# Side-chain swaps across a three-helix minibinder on a phage-type tail assembly chaperone

## The covered surface

The binder covers a largely helical face of its target. Leucine, valine, methionine, phenylalanine and tyrosine side chains form a greasy groove there, and lysines and arginines border it. The target is a tail assembly chaperone from Polyangiaceae, and the sequence shown may be only one of its domains. The binder is a 70-residue minibinder with three helices. Every structure and every outcome below was computed, and none has been confirmed by experiment.

Target sequence: MELDIHRSLTNKHGEIDEAAAEELEDELMERFADSPEAKPIIERTGDVGWAGHVLQYGRSYEGVTVTTMGERELSRVLLDVFPRKVACEPSSASEIVEELRAFWSFLRREFGLQNADECLAVLDEKMAGVLERELANPRNFGMAKSLVMGGMAAGFDMTKEEGIGAFMNAYNANLQTIRVGPAPAPRPLRPLTRSEKNKKKAQRRAQRESRRKSR

Starting binder sequence: EEDLIELMMQIFINLIPEKGISSVKEILKSDDKLEDQVEKEIKKELGEDVDLDEEEEEYNEEFEERFKSL

Modelled complex:
Amino acid sequence: MELDIHRSLTNKHGEIDEAAAEELEDELMERFADSPEAKPIIERTGDVGWAGHVLQYGRSYEGVTVTTMGERELSRVLLDVFPRKVACEPSSASEIVEELRAFWSFLRREFGLQNADECLAVLDEKMAGVLERELANPRNFGMAKSLVMGGMAAGFDMTKEEGIGAFMNAYNANLQTIRVGPAPAPRPLRPLTRSEKNKKKAQRRAQRESRRKSR
Amino acid sequence: EEDLIELMMQIFINLIPEKGISSVKEILKSDDKLEDQVEKEIKKELGEDVDLDEEEEEYNEEFEERFKSL
Repeated sequence: MELDIHRSLTNKHGEIDEAAAEELEDELMERFADSPEAKPIIERTGDVGWAGHVLQYGRSYEGVTVTTMGERELSRVLLDVFPRKVACEPSSASEIVEELRAFWSFLRREFGLQNADECLAVLDEKMAGVLERELANPRNFGMAKSLVMGGMAAGFDMTKEEGIGAFMNAYNANLQTIRVGPAPAPRPLRPLTRSEKNKKKAQRRAQRESRRKSR
Repeated sequence: EEDLIELMMQIFINLIPEKGISSVKEILKSDDKLEDQVEKEIKKELGEDVDLDEEEEEYNEEFEERFKSL
């Protein structure tokens, strides 16, 4: 077997070597894209890539690699990190979960990866439903995602520098003038309970700590 | 409260061109760094113990409510 997925990715200080990890992630995505597990996905959607984002965010926010990611870390990436940072349609949730199931099936078949079954157990229709709801909830957005989604909802072409600038100028001048165009109708928000607020605060603190360690 | 949220948003928006960031992809990629800078500026202005995670949740709710008034 040419690729050693178990090779050490840490430097002499016990920190993840970002360049080595990215190289492994890229090699894995190339092999996955050529795999029988990815083939039906690529035939339907044209590409794969969600698995690469999950590996990158698992490394950056949970301090794990493909061989150390388990049920807990995968759930946090999908339910905390994706809603906060990934600007995508909430309806992408089923496509995301489907690709991730194919990816961990590929890892199990190709490399005998021991933790693949734990990850596959998370990646079911319930996860797809919860992920879709969390992606749709603006309370989960980070400031960057809020800016981008807000500008698009207000009718600005956020794919262009001029549109981004126009939205930011209009925001600074008067938010009521920004709210003229049609916006996607988000689900109605309910107030977060104290327990939910405390859970999110603890999770964000843990992810900040993990991010510092992985640098 | 409303002044804090507005200040955070003003700082965030102004950092984007100040750092030479000109695309959505760069904005989303830079978010952790920009939010860290916002935190530094707020603590400099208001002092040490403001819980910015809670303020961020209020900011997201206010931002979304502003769009609902369309």

Each round applied two swaps to the parent, the best design up to that point.

## Helix 1, helix 3 and the methionine between them

The first round paired M8F with Y59Q, which together probably impaired binding by a wide margin, so the parent stayed. Binder Met8 (helix 1) and Tyr59 (helix 3) had both rested against target Met143. The variant gave no reliable complex, so its new contacts cannot be read. Replacing aromatic Tyr59 with polar glutamine may have weakened this greasy contact, but M8F could also be responsible.

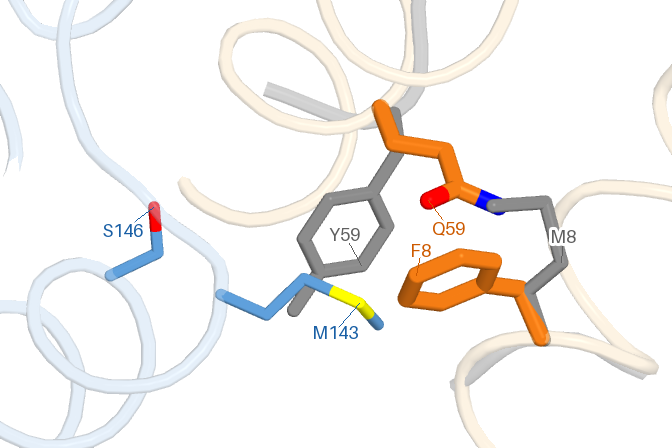
Close-up of M8F and Y59Q modelled onto the parent's pose, with old side chains gray, new ones orange, and target residues Met143 and Ser146 blue. These views use one predicted model apiece and draw its polar contacts as dashes; the discussion ignores those that don't recur across predictions.

The next round joined D51E to Y59R. This variant was predicted to bind the target far worse, and the parent was kept. Asp51, in the loop before helix 3, had formed a salt bridge with target Lys201, while Tyr59 lay on Met143. Again no trustworthy pose emerged. Glutamate keeps the negative charge, so the charged arginine facing a methionine is a plausible cause, though not an isolated one.

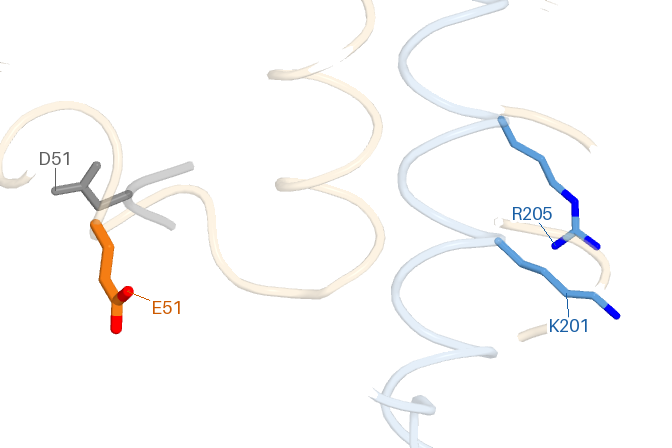
Close-up of D51E, with target residues Lys201 and Arg205.

## The ends of helices 2 and 3

Relative to the parent, V24P with R66E probably bound far worse, and the pair was dropped. Val24, at the start of helix 2, had packed against target Val148, Met158 and Ile164. Arg66, late in helix 3, had lain along Leu175. The prediction did not settle on a complex. Reversing the charge at position 66 may have hurt, but the round cannot separate the two swaps.

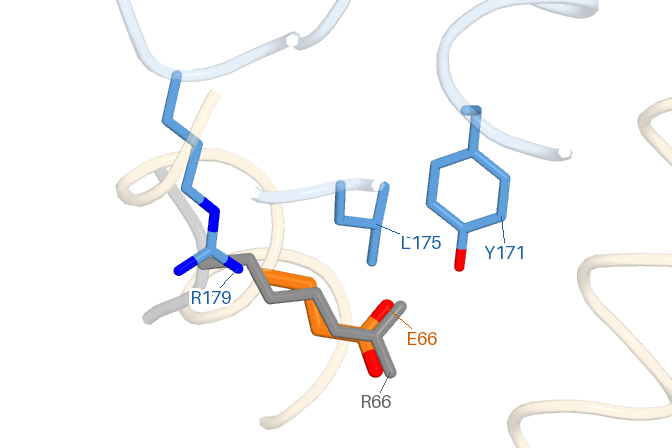
Close-up of R66E modelled onto the parent's pose, with target residues Tyr171, Leu175 and Arg179.

D51E returned alongside L70A, and together they probably impaired binding severely; the parent remained. Asp51 had its salt bridge to Lys201, whereas Leu70, at the binder's C-terminus, had no lasting target contact. With the charge at 51 preserved and no dependable variant pose, the contacts do not explain the size of the loss.

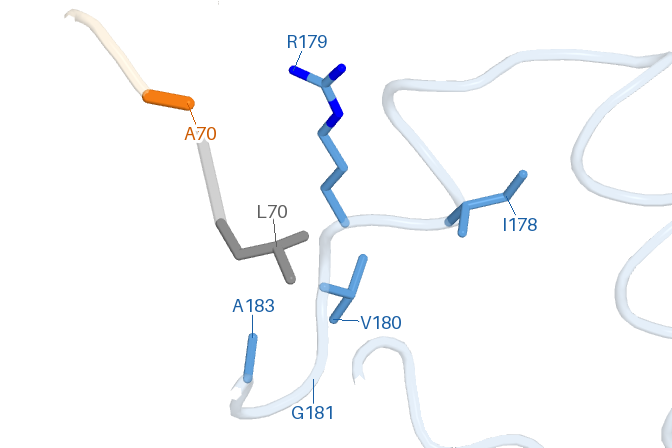
Close-up of L70A modelled onto the parent's pose, with target residues from Ile178 to Ala183.

The following round combined E61D and F67V, both in helix 3. This variant was predicted to bind the target better and became the new parent. Glu61 had paired with target Arg139, and Asp61 only grazed it. Phe67 had packed on Gly150 and Phe167, and Val67 held no stable contact. Elsewhere, binder Asn14 gained a hydrogen bond to target Asn172. That single gain does not clearly account for the improvement.

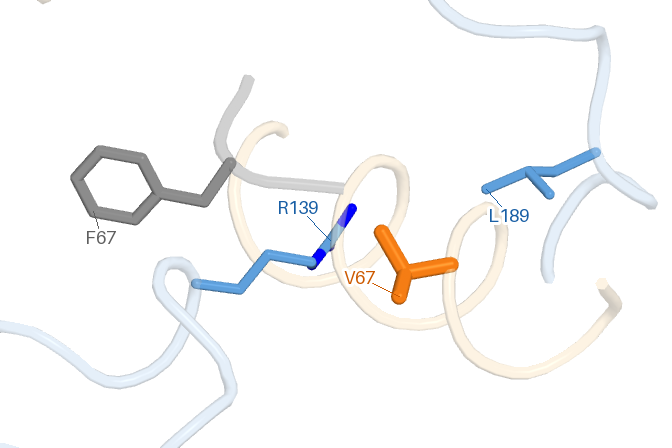
Close-up of F67V with the old binder laid onto the new pose, and target residues Arg139 and Leu189.

## Turns, loops and the middle of the helices

Relative to the parent, S22T with E57P probably bound far worse, so neither swap was carried forward. Ser22, in the loop between helices 1 and 2, had touched target Glu161. Glu57, in helix 3, had no firm contact in this parent. The variant's placement was too uncertain to interpret. Proline is poorly suited to the interior of a helix, so E57P may have disturbed the binder itself.

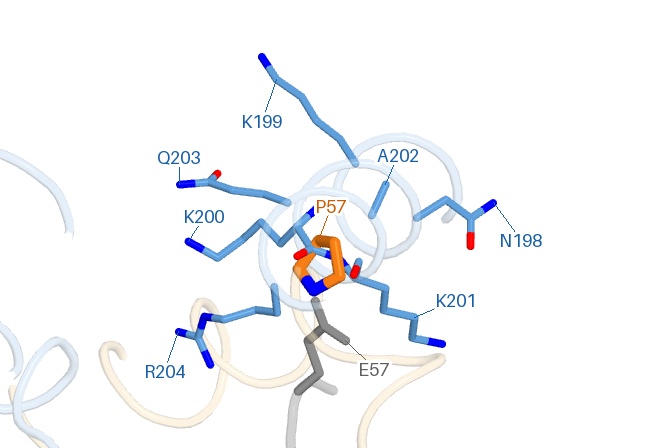
Close-up of E57P modelled onto the parent's pose, with target residues from Asn198 to Arg204.

S23W and E35M came next and together probably impaired binding strongly; the parent stood. Ser23, beside Ser22 in the loop, had made only marginal contact with target Ile164. Glu35, in helix 2, had packed on Met143 and hydrogen-bonded to its backbone. No variant pose could be trusted. Methionine's side chain cannot replace that hydrogen bond, which may explain part of the loss.

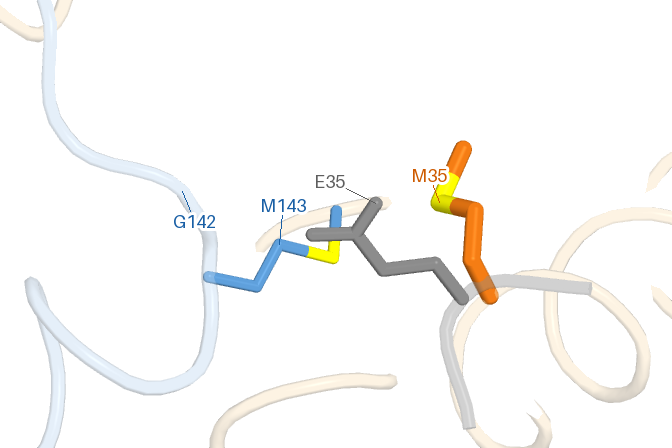
Close-up of E35M modelled onto the parent's pose, with target residues Gly142 and Met143.

Another round paired S23T with G47D. This variant was predicted to bind the target far worse, leaving the parent unchanged. Ser23 had scarcely met Ile164, and Gly47, in the loop between helices 2 and 3, had no steady target contact. The complex was again unresolved, and the known contacts offer no explanation.

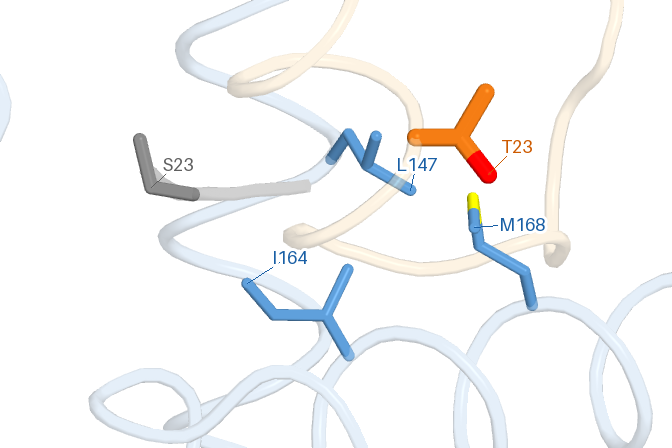
Close-up of S23T modelled onto the parent's pose, with target residues Leu147, Ile164 and Met168.

## The outer face of helix 3

Relative to the parent, E56Q with E64W probably bound far better, and the pair became the new parent. Neither glutamate had held a stable target contact. Gln56 hydrogen-bonded to the backbone of target Arg139 and Asn140. Trp64 packed among Pro138, Phe141, Met149, Gly150 and Ala153 and hydrogen-bonded to Ser146. A large aromatic side chain suits such a greasy surface, which may explain much of the gain, although the swaps were not tested apart. Binder Glu39 also gained a salt bridge with Arg208, while the Asn14 hydrogen bond disappeared.

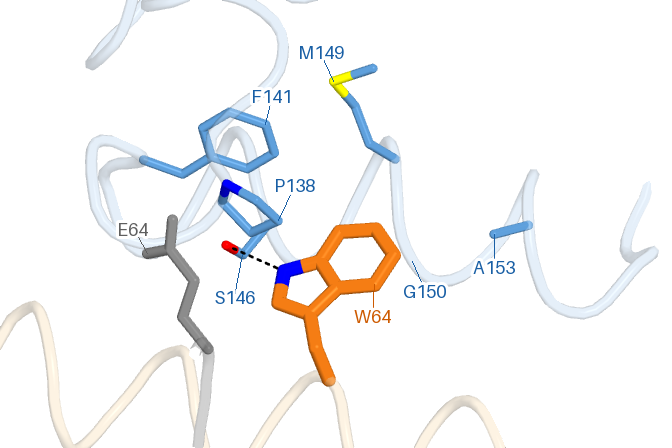
Close-up of E64W with the old binder laid onto the new pose, and target residues Pro138, Phe141, Ser146, Met149, Gly150 and Ala153.

## The greasy groove and helix 2

F12D and V24L together probably impaired binding greatly, so the parent was retained. Phe12, in helix 1, had packed on target Met143, Ala144 and Leu147; Asp12 held none of them. Leu24 kept Val148, lost Met158 and reached Ala87. The binder also shifted. A charged side chain is a poor substitute for phenylalanine in this greasy setting, a likely contributor to the loss.

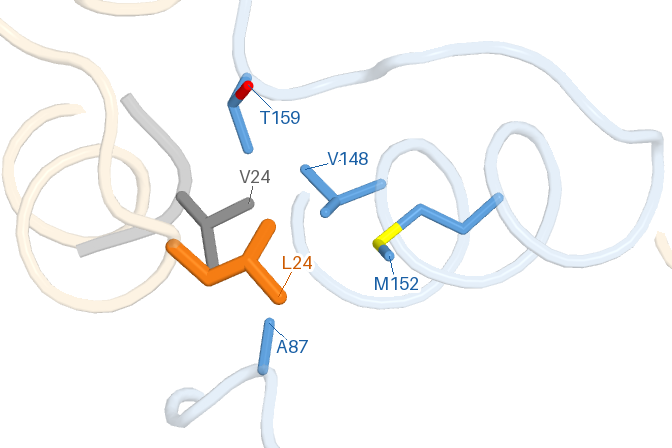
Close-up of V24L with the old binder laid onto the new pose, and target residues Ala87, Val148, Met152 and Thr159.

E35D and L70M were then tried together. The variant was predicted to bind the target far worse, and the parent held. In this parent, Glu35 also formed a salt bridge with Arg208. Asp35 still packed on Met143 but lost the backbone hydrogen bond and paired with Lys85 instead. Met70 kept Phe167, Ala170 and Tyr171, lost Asn174, and made a hydrogen bond from its own backbone to Arg179. Aspartate's shorter side chain may explain the changed contacts at 35.

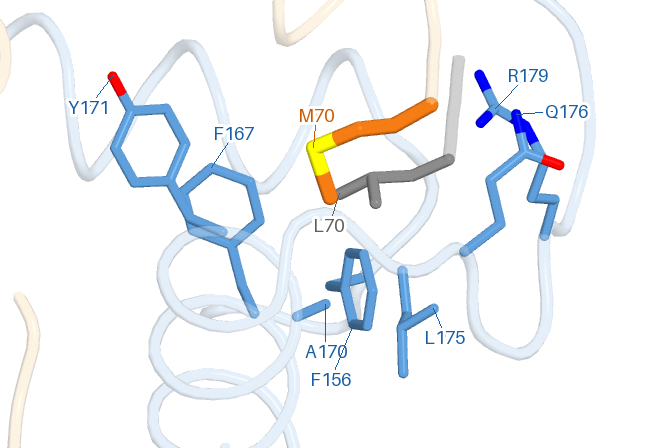
Close-up of L70M, with target residues Phe156, Phe167, Ala170, Tyr171, Leu175, Gln176 and Arg179.

Relative to the parent, F63L with L70P probably bound far worse, and both were set aside. Phe63, in helix 3, had packed on target Ser146, Leu147, Gly150 and Tyr171, and Leu70 on Phe167, Ala170, Tyr171 and Asn174. Neither replacement kept a steady contact. Trp64 also lost its hydrogen bond to Ser146. Losing greasy contact at two places is a reasonable explanation.

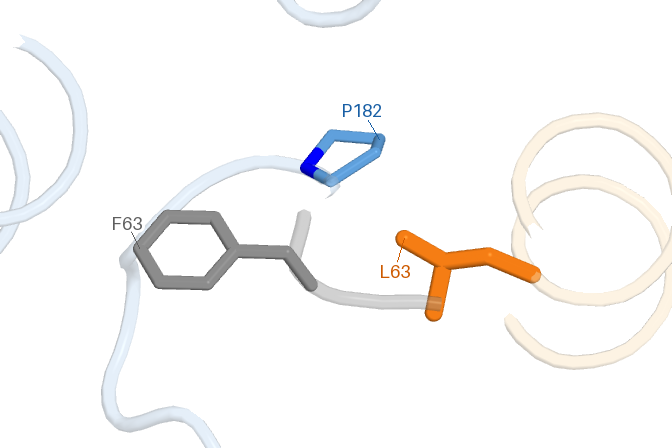
Close-up of F63L with the old binder laid onto the new pose, and target residue Pro182.

V24P and K43E together probably impaired binding, though less drastically, and the parent stayed. Pro24 kept Val148 and Met158 and added Thr159. At the far end of helix 2, Lys43 had touched nothing lastingly, while Glu43 formed a salt bridge with target Lys197. The pose moved, however, and binder Glu54 lost its salt bridge with Lys201. That lost charge pairing may have offset the new one.

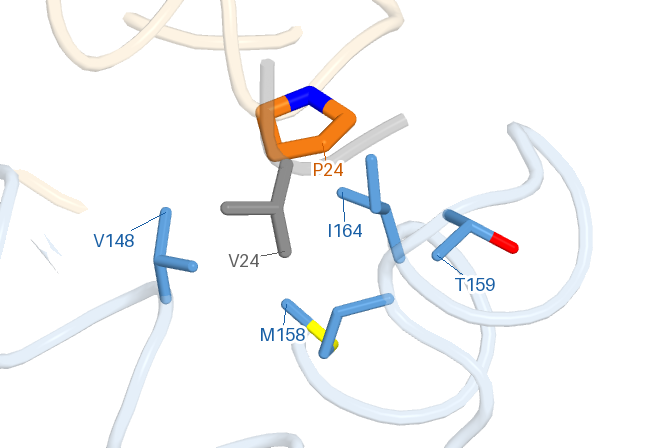
Close-up of V24P, with target residues Val148, Met158, Thr159 and Ile164.

V24M was next joined to E35K. This variant was predicted to bind the target worse, so the parent was unchanged. Met24 preserved both contacts of Val24. Lys35 lost all of Glu35's contacts and sat near target Arg84, which carries the same charge. Salt bridges from binder Asp36 and Glu39 also vanished as the pose shifted. Charge repulsion at position 35 is a likely contributor.

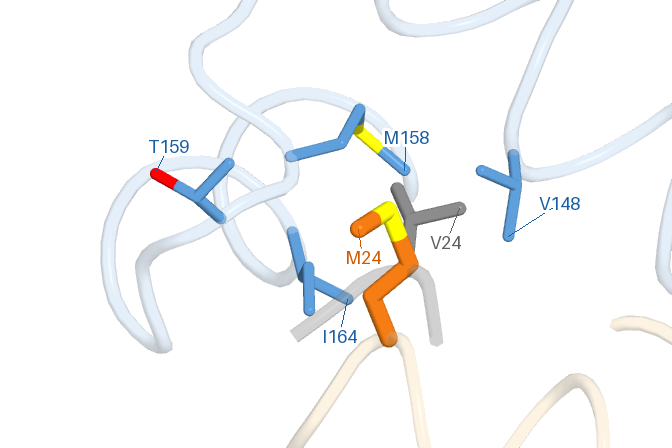
Close-up of V24M, with target residues Val148, Met158, Thr159 and Ile164.

## The polar side of helix 3

Relative to the parent, E65Q with R66Q probably bound about the same, and the parent was kept. Glu65 had only brushed Pro182, whereas Gln65 packed on Pro184. Arg66 had packed on Tyr171, Asn174 and Leu175 and hydrogen-bonded to Asn174, including its backbone; Gln66 kept only Tyr171. Those lost contacts may matter little, or the change at 65 may have compensated.

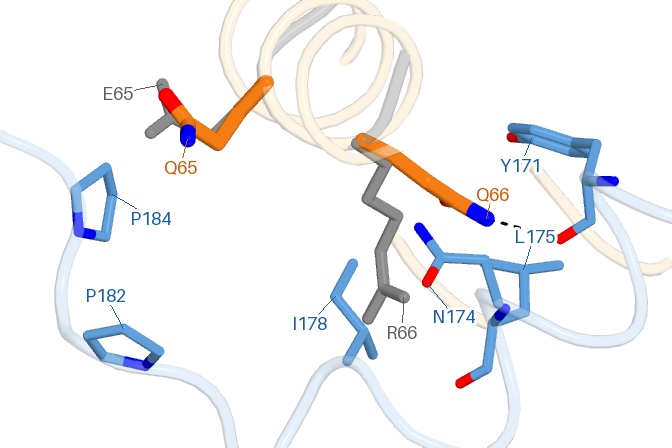
Close-up of E65Q and R66Q, with target residues Tyr171, Asn174, Leu175, Ile178, Pro182 and Pro184.

N60F and R66K together probably impaired binding by a large margin; the parent survived. Asn60 had hydrogen-bonded to Ser146 and to the backbone of Pro138 and Phe141, and Arg66 had its contacts around Asn174. The variant had no dependable pose. Phenylalanine's side chain cannot form Asn60's hydrogen bonds, a plausible cause, although R66K was present too.

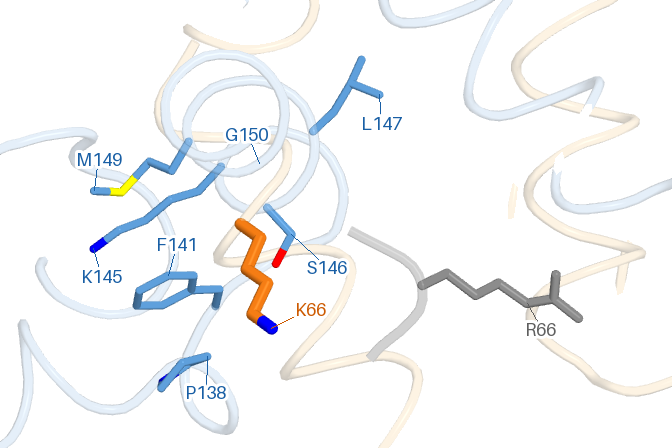
Close-up of R66K modelled onto the parent's pose, with target residues Pro138, Phe141, Lys145, Ser146, Leu147, Met149 and Gly150.

## Helix 1 and the basic rim

I16T was paired with D32E. This variant was predicted to bind the target far worse, and the parent was not replaced. Ile16, in helix 1, had packed on Leu147 and Met168; Thr16 held neither. Asp32, in helix 2, had hydrogen-bonded to Tyr61 and formed salt bridges with Lys85 and Arg211. Glu32 bonded to Ser60 instead and lost both salt bridges. Threonine's smaller, more polar side chain may have weakened the groove contact, alongside the disruption at 32.

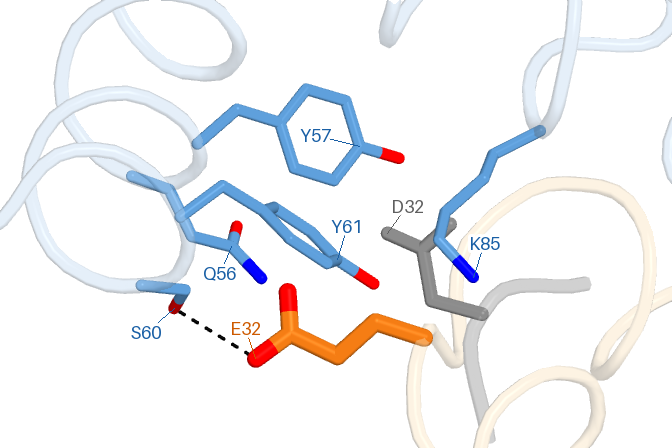
Close-up of D32E with the old binder laid onto the new pose, and target residues Gln56, Tyr57, Ser60, Tyr61 and Lys85.

## The final complex

The best design carried E61D, F67V, E56Q and E64W, and was predicted to bind far better than the starting binder.

Final binder sequence: EEDLIELMMQIFINLIPEKGISSVKEILKSDDKLEDQVEKEIKKELGEDVDLDEEQEEYNDEFWERVKSL

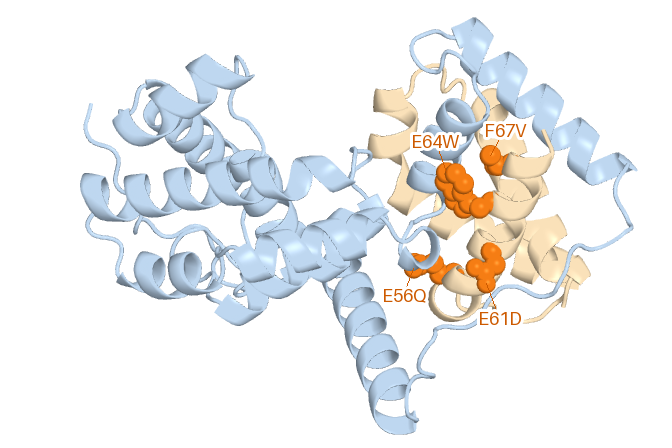
The whole final complex, with the target pale blue, the binder pale orange, and the side chains that differ from the start shown as orange spheres.

## What this target wants from a binder

The predictions favor a greasy core. Phe12, Ile16 and Phe63 fill the groove around target Leu147, and rounds that replaced them with aspartate, threonine or leucine lost those contacts. Trp64 extends the packing over Pro138, Phe141 and Met149, with Gln56 nearby on the backbone; their benefit is known only as a pair.

Around the core, the predictions favor acidic side chains facing the target's lysines and arginines. Glu35 looks particularly well matched: methionine, aspartate and lysine all appeared in weaker variants, though always with a second swap. Asp32 suits Tyr61, Lys85 and Arg211, while Asn60 suits Ser146 and the neighboring backbone; both lessons are tentative for the same reason.

Some positions remain unclear. Gln66 was tolerated alongside Gln65, so Arg66's many contacts may not be essential. Val24 and Leu70 were never changed in a favorable round, but neither was tested alone. The predictions advise against a charge in the greasy groove, a lysine near Arg84 and, more cautiously, a proline within helix 3.